Side-chain requirements of a minibinder against a DUF2795 domain-containing protein

A threonine near the start of a helix distinguished the site studied on the target, a DUF2795 domain-containing protein from Bradymonadales. With both a hydroxyl and a methyl group, it offered hydrogen bonding and nonpolar contact to the 94-residue minibinder designed against it. All structures were predicted, and each effect was obtained by comparing computed interfaces, with nothing measured experimentally.

Target sequence: MTDYRISATPSPTTIARVLRGLRYPVGRNGLLQHATDAYAGELILSALNCMPDRTFVDLDDLLHAYKFERHMPGGLPTPAPGP

Starting binder sequence: VASKSELIEKLEDAFLNFLAAAENGNASDDDIIDAANDLREAIEEFIKAGSPNINANKLEKIYNKLANVRDMSKGELEPVYDTIFDLMDEIRDN

Backbone model:
């Protein structure tokens, strides 16, 4: 019953592709700036804006956070609260 | 035997782990080789499952290139990443 919203969410592979060349450590604003420079569409930018507002130390850290956010019901439009 | 969805997820996880290791300035050669071997295993499982909508030739080329990862610079890996990214899009569209 949740497929409708999950199927609209960019895959972790899509996120990783957009974030190629990113220099770590990086904050959420760095993700958004890099994705914009890589011509990411609205779905990708919205997904990155929903990431936790913290510093990511490498691609693995970032993708773990994204996969966690992707599994949360209704996670896309609202940024995740901090710890 | 894993389902198609599980094989796709395993392939994605293995690819992203390899990408993260290869782009990490602190990753050891062993970490990168281990991730490459995991990705090769995921590719092999996916090919064995026989998805009719996927160009197995592209996957086999990537499989073979990853056997030589220790001889490749980060720049030489860029076309490999681009090919895998394109393949993941094709797999998800089917």
């Amino acid at each position: 019953m949740t497929d409708y919203r999950i199927s609209a969410t960019p895959s972790p592979t899509t996120i990783a592709r957009v974030l190629r060349g990113l220099r770590y450590p990086v904050g959420r604003n760095g993700l958004l700036q890099h994705a914009t420079d890589a011509y990411a569409g609205e779905l990708i930018l919205s997904a990155l804006n929903c990431m936790p507002d913290r510093t990511f130390v490498d691609l693995d850290d970032l993708l773990h956070a994204y996969k966690f956010e992707r599994h949360m019901p209704g996670g896309l439009p609202t940024p995740a609260p901090g710890p | 035997v894993a389902s198609k969805s599980e094989l796709i997820e395993k392939l994605e996880d293995a690819f992203l782990n390899f990408l993260a290791a290869a782009e990490n300035g602190n990753a050891s050669d062993d970490d990168i080789i281990d991730a490459a071997n995991d990705l090769r295993e995921a590719i092999e499982e996916f090919i064995k499952a026989g998805s009719p909508n996927i160009n197995a030739n592209k996957l086999e080329k990537i499989y073979n290139k990853l056997a030589n990862v220790r001889d490749m610079s980060k720049g030489e890996l860029e076309p490999v990443y681009d090919t895998i990214f394109d393949l993941m899009d094709e797999i998800r569209d089917n």

In the starting model, this threonine, target Thr13, was surrounded by binder Glu12, Phe15 and Leu16 from helix 1 and Phe85 and Met88 from helix 4. Helix 1 also covered target Pro12, Leu59 and Leu63, while acidic binder residues paired with target Arg17, Arg20 and Lys67. Each candidate was made from the running best, initially the starting design, and compared with it. Residues below belong to the binder unless assigned to the target.

(1) Asn17→Ser, Phe46→Val and Asp89→Glu were together predicted to impair binding severely. No reliable complex was obtained. Only Asp89, in helix 4, had engaged the target steadily, through a salt bridge to target Arg17, and glutamate preserved its charge. The contacts therefore did not explain the loss, although shrinking Phe46 in helix 2 may have disturbed the binder's own packing.

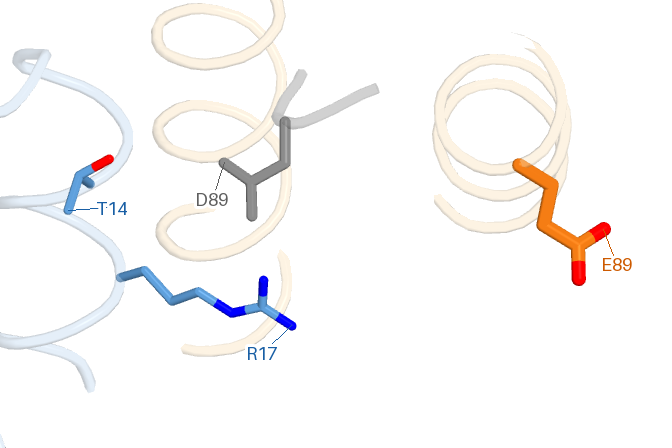
Asp89→Glu is overlaid on the earlier pose, with the old side chain gray, the new one orange, and target Thr14 and Arg17 blue. Here and below, any dashes link polar atoms that lie close in one sampled model; the discussion ignores those that don't recur across predictions.

(2) The candidate carrying Glu23→Val, Glu78→Asn, Met88→Val and Arg92→Gln came out far behind in the prediction. Glu23 and Glu78 had formed salt bridges to target Arg20 from helices 1 and 4, while Met88 and Arg92 had rested against target Thr13 and Ser11, respectively. The new binder could not be placed with confidence, possibly because that arginine had lost its acidic partners on both helices.

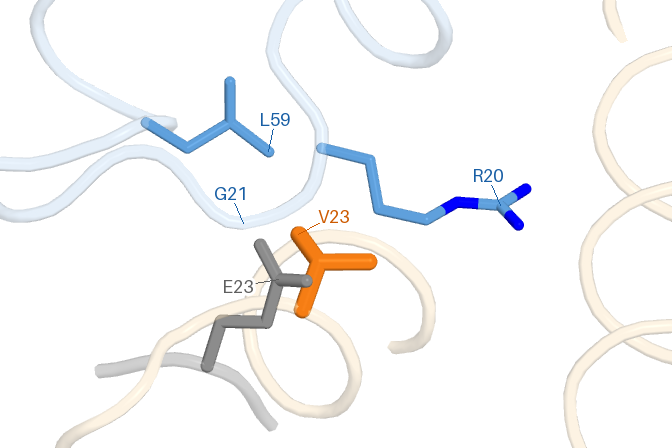
Glu23→Val is shown with target Arg20, Gly21 and Leu59.

(3) Glu12→Trp, Phe15→Ser and Ala20→Asn, all in helix 1, were predicted to weaken binding greatly. Glu12 had hydrogen-bonded to the backbone and side chain of target Thr13, Phe15 had leaned on the same residue, and Ala20 had met target Leu59 and Asp60. Tryptophan cannot accept hydrogen bonds as a carboxylate does, and the other changes made nonpolar contacts polar. Any of these could have accounted for the failure to dock convincingly.

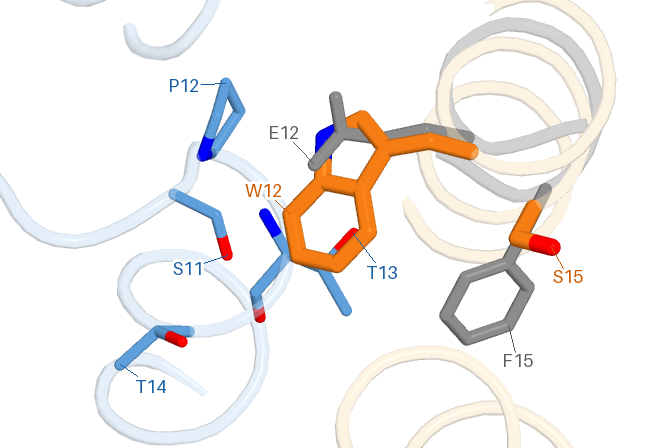
Glu12→Trp and Phe15→Ser are overlaid on the earlier pose beside target Ser11, Pro12, Thr13 and Thr14.

(4) Combining Phe15→Thr, Leu16→Val, Asp89→Asn and Arg92→Ala was predicted to be strongly deleterious. Leu16 had lain against target Pro12, Thr13 and Leu63, a span that the shorter valine might not cover. The accompanying changes reduced side chains beside target Thr13 and Ser11 and removed a charge facing target Arg17. No dependable arrangement emerged, and the individual effects could not be separated.

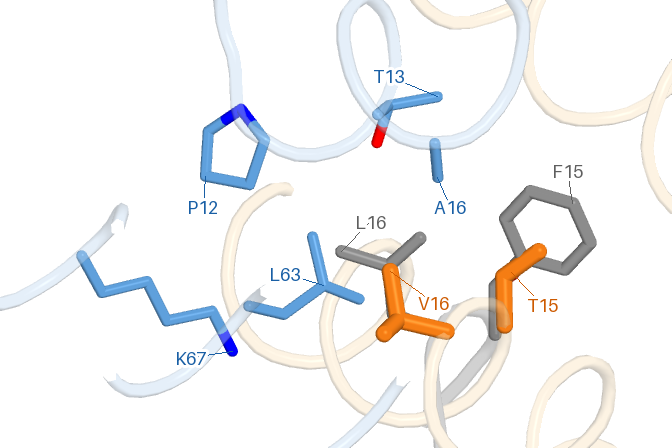
Leu16→Val and Phe15→Thr are superposed on the earlier pose near target Pro12, Thr13 and Leu63.

(5) With Asp13→Gln, Phe15→Leu, Leu19→Trp and Asp89→Arg, binding was predicted to weaken sharply. Asp13 in helix 1 had formed a salt bridge with target Lys67, and Leu19 had contacted target Leu59. The binding mode became uncertain. Plausible causes included the lost charge at position 13, crowding by tryptophan, and repulsion between the new Arg89 and target Arg17.

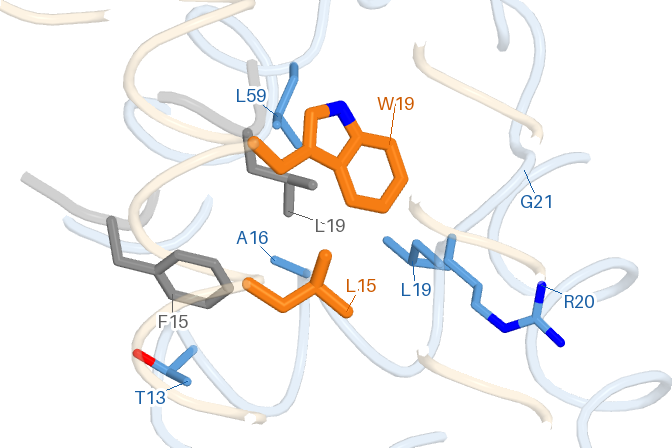
Leu19→Trp and Phe15→Leu appear with target Thr13, Ala16, Arg20 and Leu59.

(6) The pair Glu78→Asn and Asp89→Glu was predicted to be roughly neutral and was not retained. Asn78 replaced the salt bridge to target Arg20 with a hydrogen bond, and Glu89 maintained the salt bridge to target Arg17. A neutral polar residue thus appeared adequate at position 78, at least with Glu23 present. By inference, the losses in candidates 1 and 2 depended on their other changes.

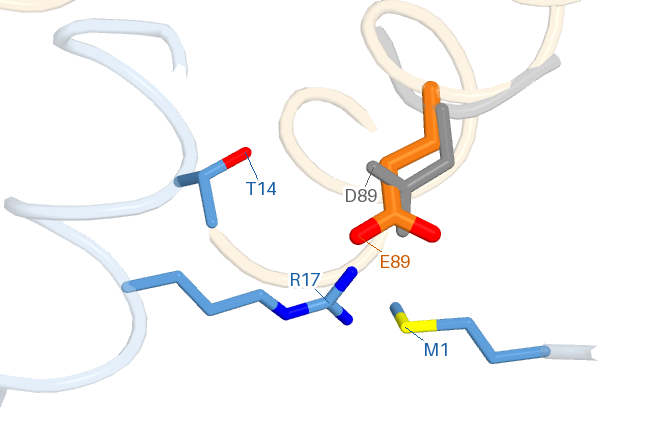
Asp89→Glu is shown with target Met1, Thr14 and Arg17.

(7) Asp13→Ala, Phe85→Tyr and Met88→Glu came out far behind in the prediction. Phe85 had stretched across target Thr13, Ala16, Arg17 and Arg20, where an added hydroxyl may have been hard to accommodate. The candidate also gave up the charge opposite target Lys67 and put a carboxylate where methionine had touched target Thr13. It yielded no trustworthy complex in which to examine these possibilities.

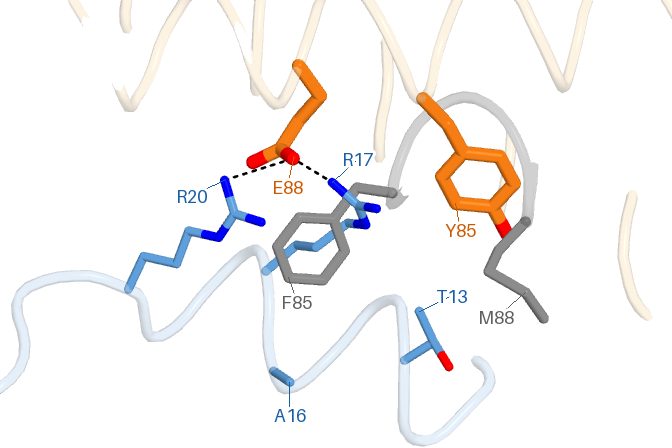
Phe85→Tyr and Met88→Glu are drawn with target Thr13, Ala16, Arg17 and Arg20.

(8) Glu12→Trp, Leu19→Lys, Glu23→Met and Glu78→Asp were predicted to impair binding greatly, and the binder's position was left unresolved. Tryptophan again displaced the carboxylate that had bonded to target Thr13, while lysine brought a charge to the nonpolar contact with target Leu59. Pairing with target Arg20 probably suffered too, since position 23 became uncharged and position 78 shorter.

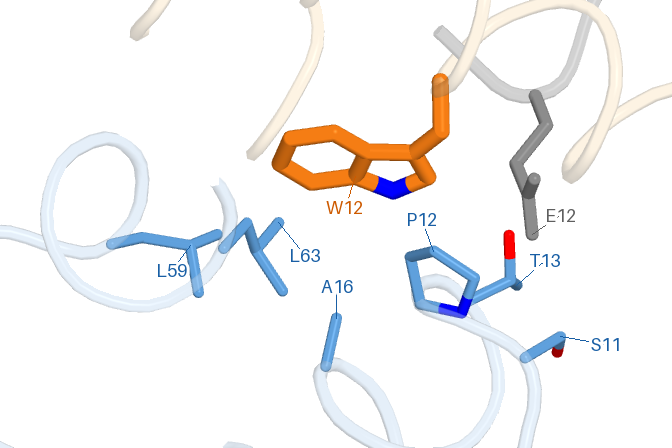
Glu12→Trp appears with target residues including Ser11, Pro12 and Thr13.

(9) The combination of Glu12→Tyr, Asp13→Gln and Tyr81→Phe was predicted to be highly deleterious. Tyr81 in helix 4 had only grazed target Arg20, so the lack of a credible complex more likely reflected the loss of the helix 1 acids facing target Thr13 and Lys67. Every candidate with an aromatic residue at position 12 fared poorly, though none carried that change alone.

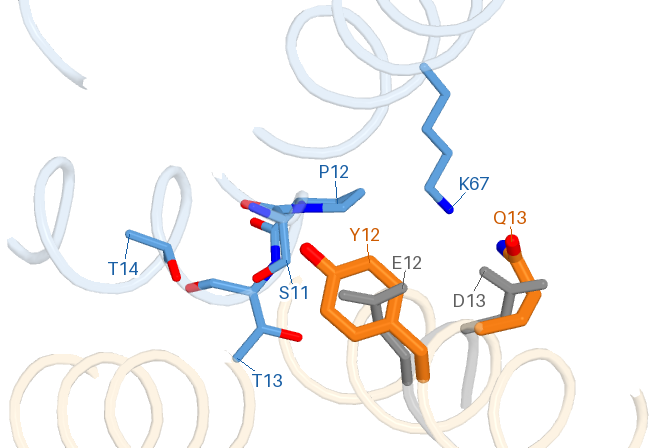
Glu12→Tyr and Asp13→Gln are overlaid on the earlier pose near target Pro12, Thr13 and Lys67.

(10) Asp13→Ser, Tyr81→Phe, Phe85→Met and Asp86→Leu were predicted to weaken binding severely. Asp86 in helix 4 had formed a salt bridge with target Arg17, which leucine could not reproduce, and serine offered target Lys67 no countercharge. Flexible methionine may also have been a poor substitute for the flat ring of Phe85. The prediction did not settle on a clear interface.

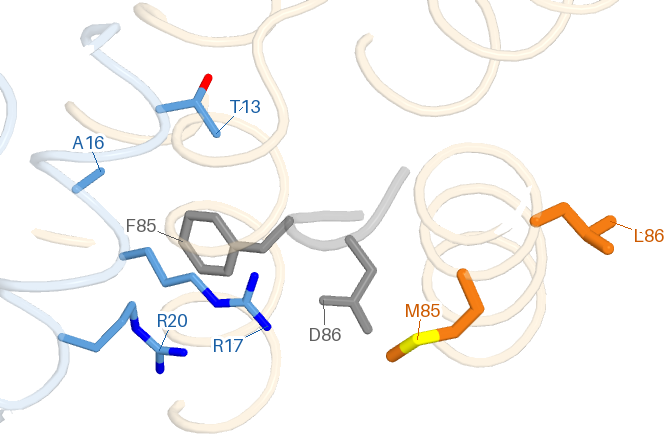
Phe85→Met and Asp86→Leu are superposed on the earlier pose with target Thr13, Ala16, Arg17 and Arg20.

(11) A candidate with Phe15→Asp, Glu23→Ala, Asn24→Leu and Tyr81→Gly came out far behind in the prediction, with no reliable placement. The loop residue Asn24 had only brushed target Asp58. Likelier causes were the charge replacing a ring beside target Thr13, the removal of an acid from target Arg20, and the introduction of glycine, which tends to destabilize helices, into helix 4.

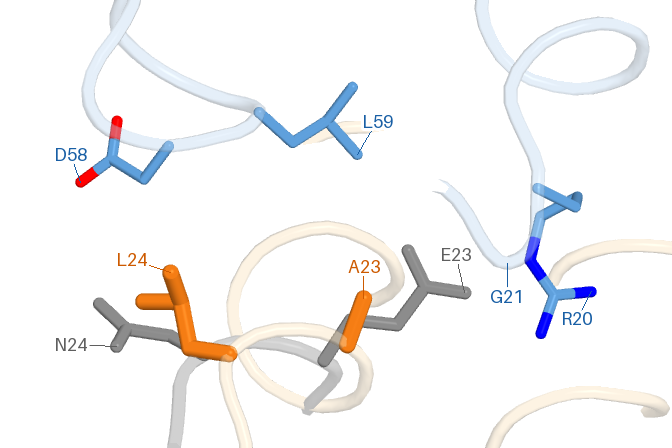
Glu23→Ala and Asn24→Leu are overlaid on the earlier pose near target Arg20, Asp58 and Leu59.

(12) Ala20→Glu, Asn24→Gly and Met88→Tyr were predicted to be strongly deleterious. Because Ala20 had sat against target Leu59 and Asp60, glutamate would have met a hydrophobic side chain and a like charge. Tyrosine at position 88 might also have crowded target Thr13. Both explanations rested on the earlier structure, as the new one was too uncertain to interpret.

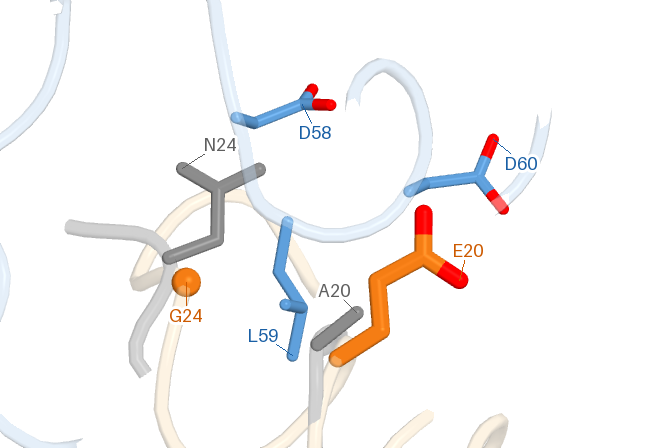
Ala20→Glu and Asn24→Gly are shown with target Asp58, Leu59 and Asp60.

(13) Ala20→Val, Ser28→Thr, Glu60→Arg and Arg92→Gln were predicted to improve binding, and this candidate became the running best. Val20 kept the contact with target Leu59 and Asp60, perhaps filling the space better than alanine without the polarity of asparagine or glutamate. Gln92 hydrogen-bonded to target Ser11, which arginine had simply rested against. Loop position 28 and position 60 in helix 3 made no persistent target contact before or after. No single change could be credited, and Gln92 had also appeared in the unfavorable candidate 2.

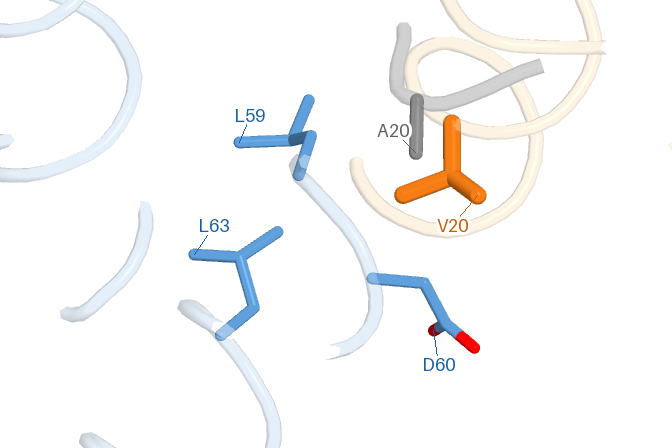
Ala20→Val is shown with target Leu59, Asp60 and Leu63.

(14) Asp86→Gln and Gln92→Leu were predicted to impair binding severely and were discarded. The first removed a charge paired with target Arg17, and the second removed the amide bonded to target Ser11. No well-defined complex remained, suggesting that at least one of these polar interactions on helix 4 was important.

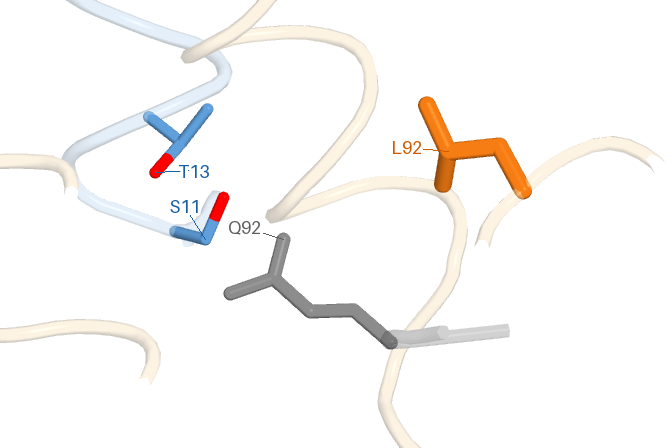
Gln92→Leu is superposed on the earlier pose beside target Ser11 and Thr13.

(15) Val1→Ser and Gly75→Arg came out ahead in the prediction, and both were carried forward. Neither the amino-terminal residue nor position 75 in helix 4 contacted the target steadily in either design, so the contacts offered no explanation. Replacing glycine may have stabilized the helix, although that change was not examined alone.

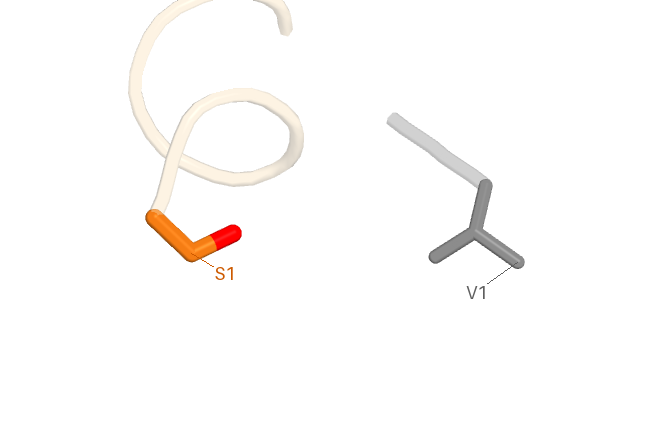
Val1→Ser is shown with the old binder laid onto the new pose and no target residue near enough to draw.

(16) Tyr81→Leu, Asp82→Thr and Asp89→Glu, all in helix 4, were predicted to strengthen binding and entered the running best. By this stage Asp89 no longer held a steady target contact, and the longer glutamate restored the salt bridge to target Arg17. Leu81, like tyrosine, only skimmed target Arg20, while Thr82 kept a marginal contact with target Arg17 and lost that with target Arg20. The restored bridge was a plausible, unproven source of the gain, consistent with the neutral candidate 6, in which glutamate merely preserved an existing bridge.

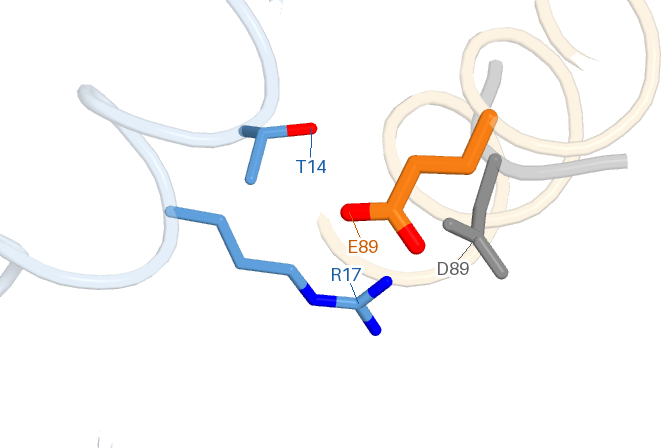
Asp89→Glu is drawn with target Thr14 and Arg17.

(17) Leu19→Tyr and Phe85→Asp were predicted to weaken binding greatly, leaving the running best unchanged. Although aspartate might have attracted target Arg17 and Arg20, it lacked the broad surface that Phe85 had laid across them and target Thr13 and Ala16. Tyrosine may also have been too bulky beside target Leu59. The binder found no convincing orientation, and either change could have been responsible.

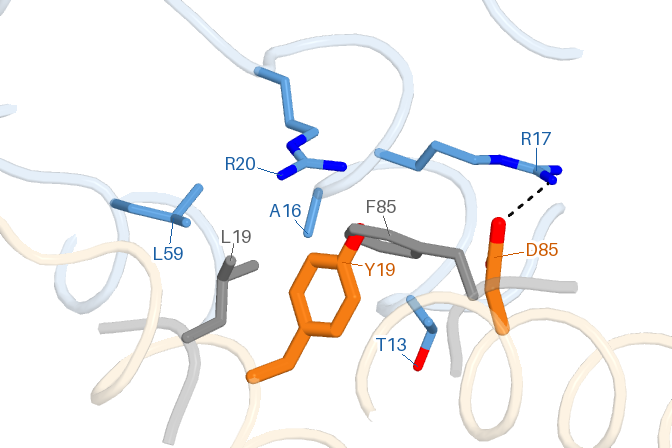
Phe85→Asp and Leu19→Tyr appear with target Thr13, Ala16, Arg17, Arg20 and Leu59.

The best design overall was candidate 16, which came out far ahead of the starting design in the prediction and had a confidently modelled interface. It carried Val1→Ser, Ala20→Val, Ser28→Thr, Glu60→Arg, Gly75→Arg, Tyr81→Leu, Asp82→Thr, Asp89→Glu and Arg92→Gln.

Final binder sequence: SASKSELIEKLEDAFLNFLVAAENGNATDDDIIDAANDLREAIEEFIKAGSPNINANKLRKIYNKLANVRDMSKRELEPVLTTIFDLMEEIQDN

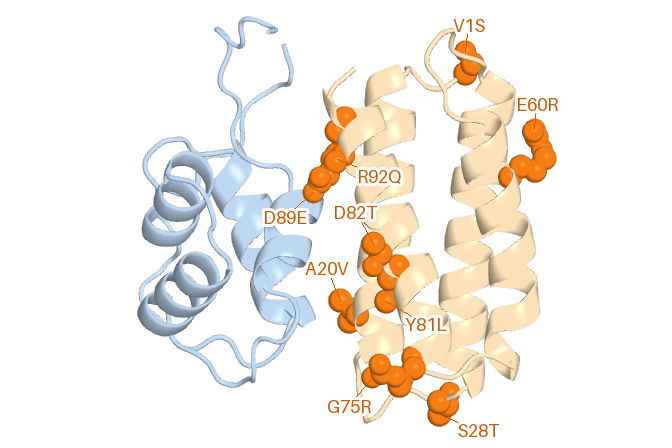
The final complex is shown with the target pale blue, the binder pale orange, and side chains differing from the start as orange spheres.

Taken together, the predictions favored nonpolar packing bordered by acidic and hydrogen-bonding side chains. On helix 1, this meant Glu12 bonded to target Thr13, with aliphatic residues alongside: Leu16 against target Pro12 and Leu63, and Leu19 and Val20 against target Leu59. On helix 4, it meant the ring of Phe85 across the target helix and the amide of Gln92 at target Ser11. Acids were favored opposite the target's basic residues, namely Asp13 for target Lys67, Glu23 and Glu78 for target Arg20, and Asp86 and Glu89 for target Arg17, although asparagine appeared tolerable at position 78.

The predictions disfavored candidates that removed the other acids, placed aromatic residues at positions 12 or 19, shortened Leu16, made position 20 polar or replaced Phe85. Candidates altering Phe15 or Met88 also fared poorly, although neither residue was among the steady contacts of the final model. Because every candidate combined changes, these preferences were better supported as a pattern than as rules for single positions.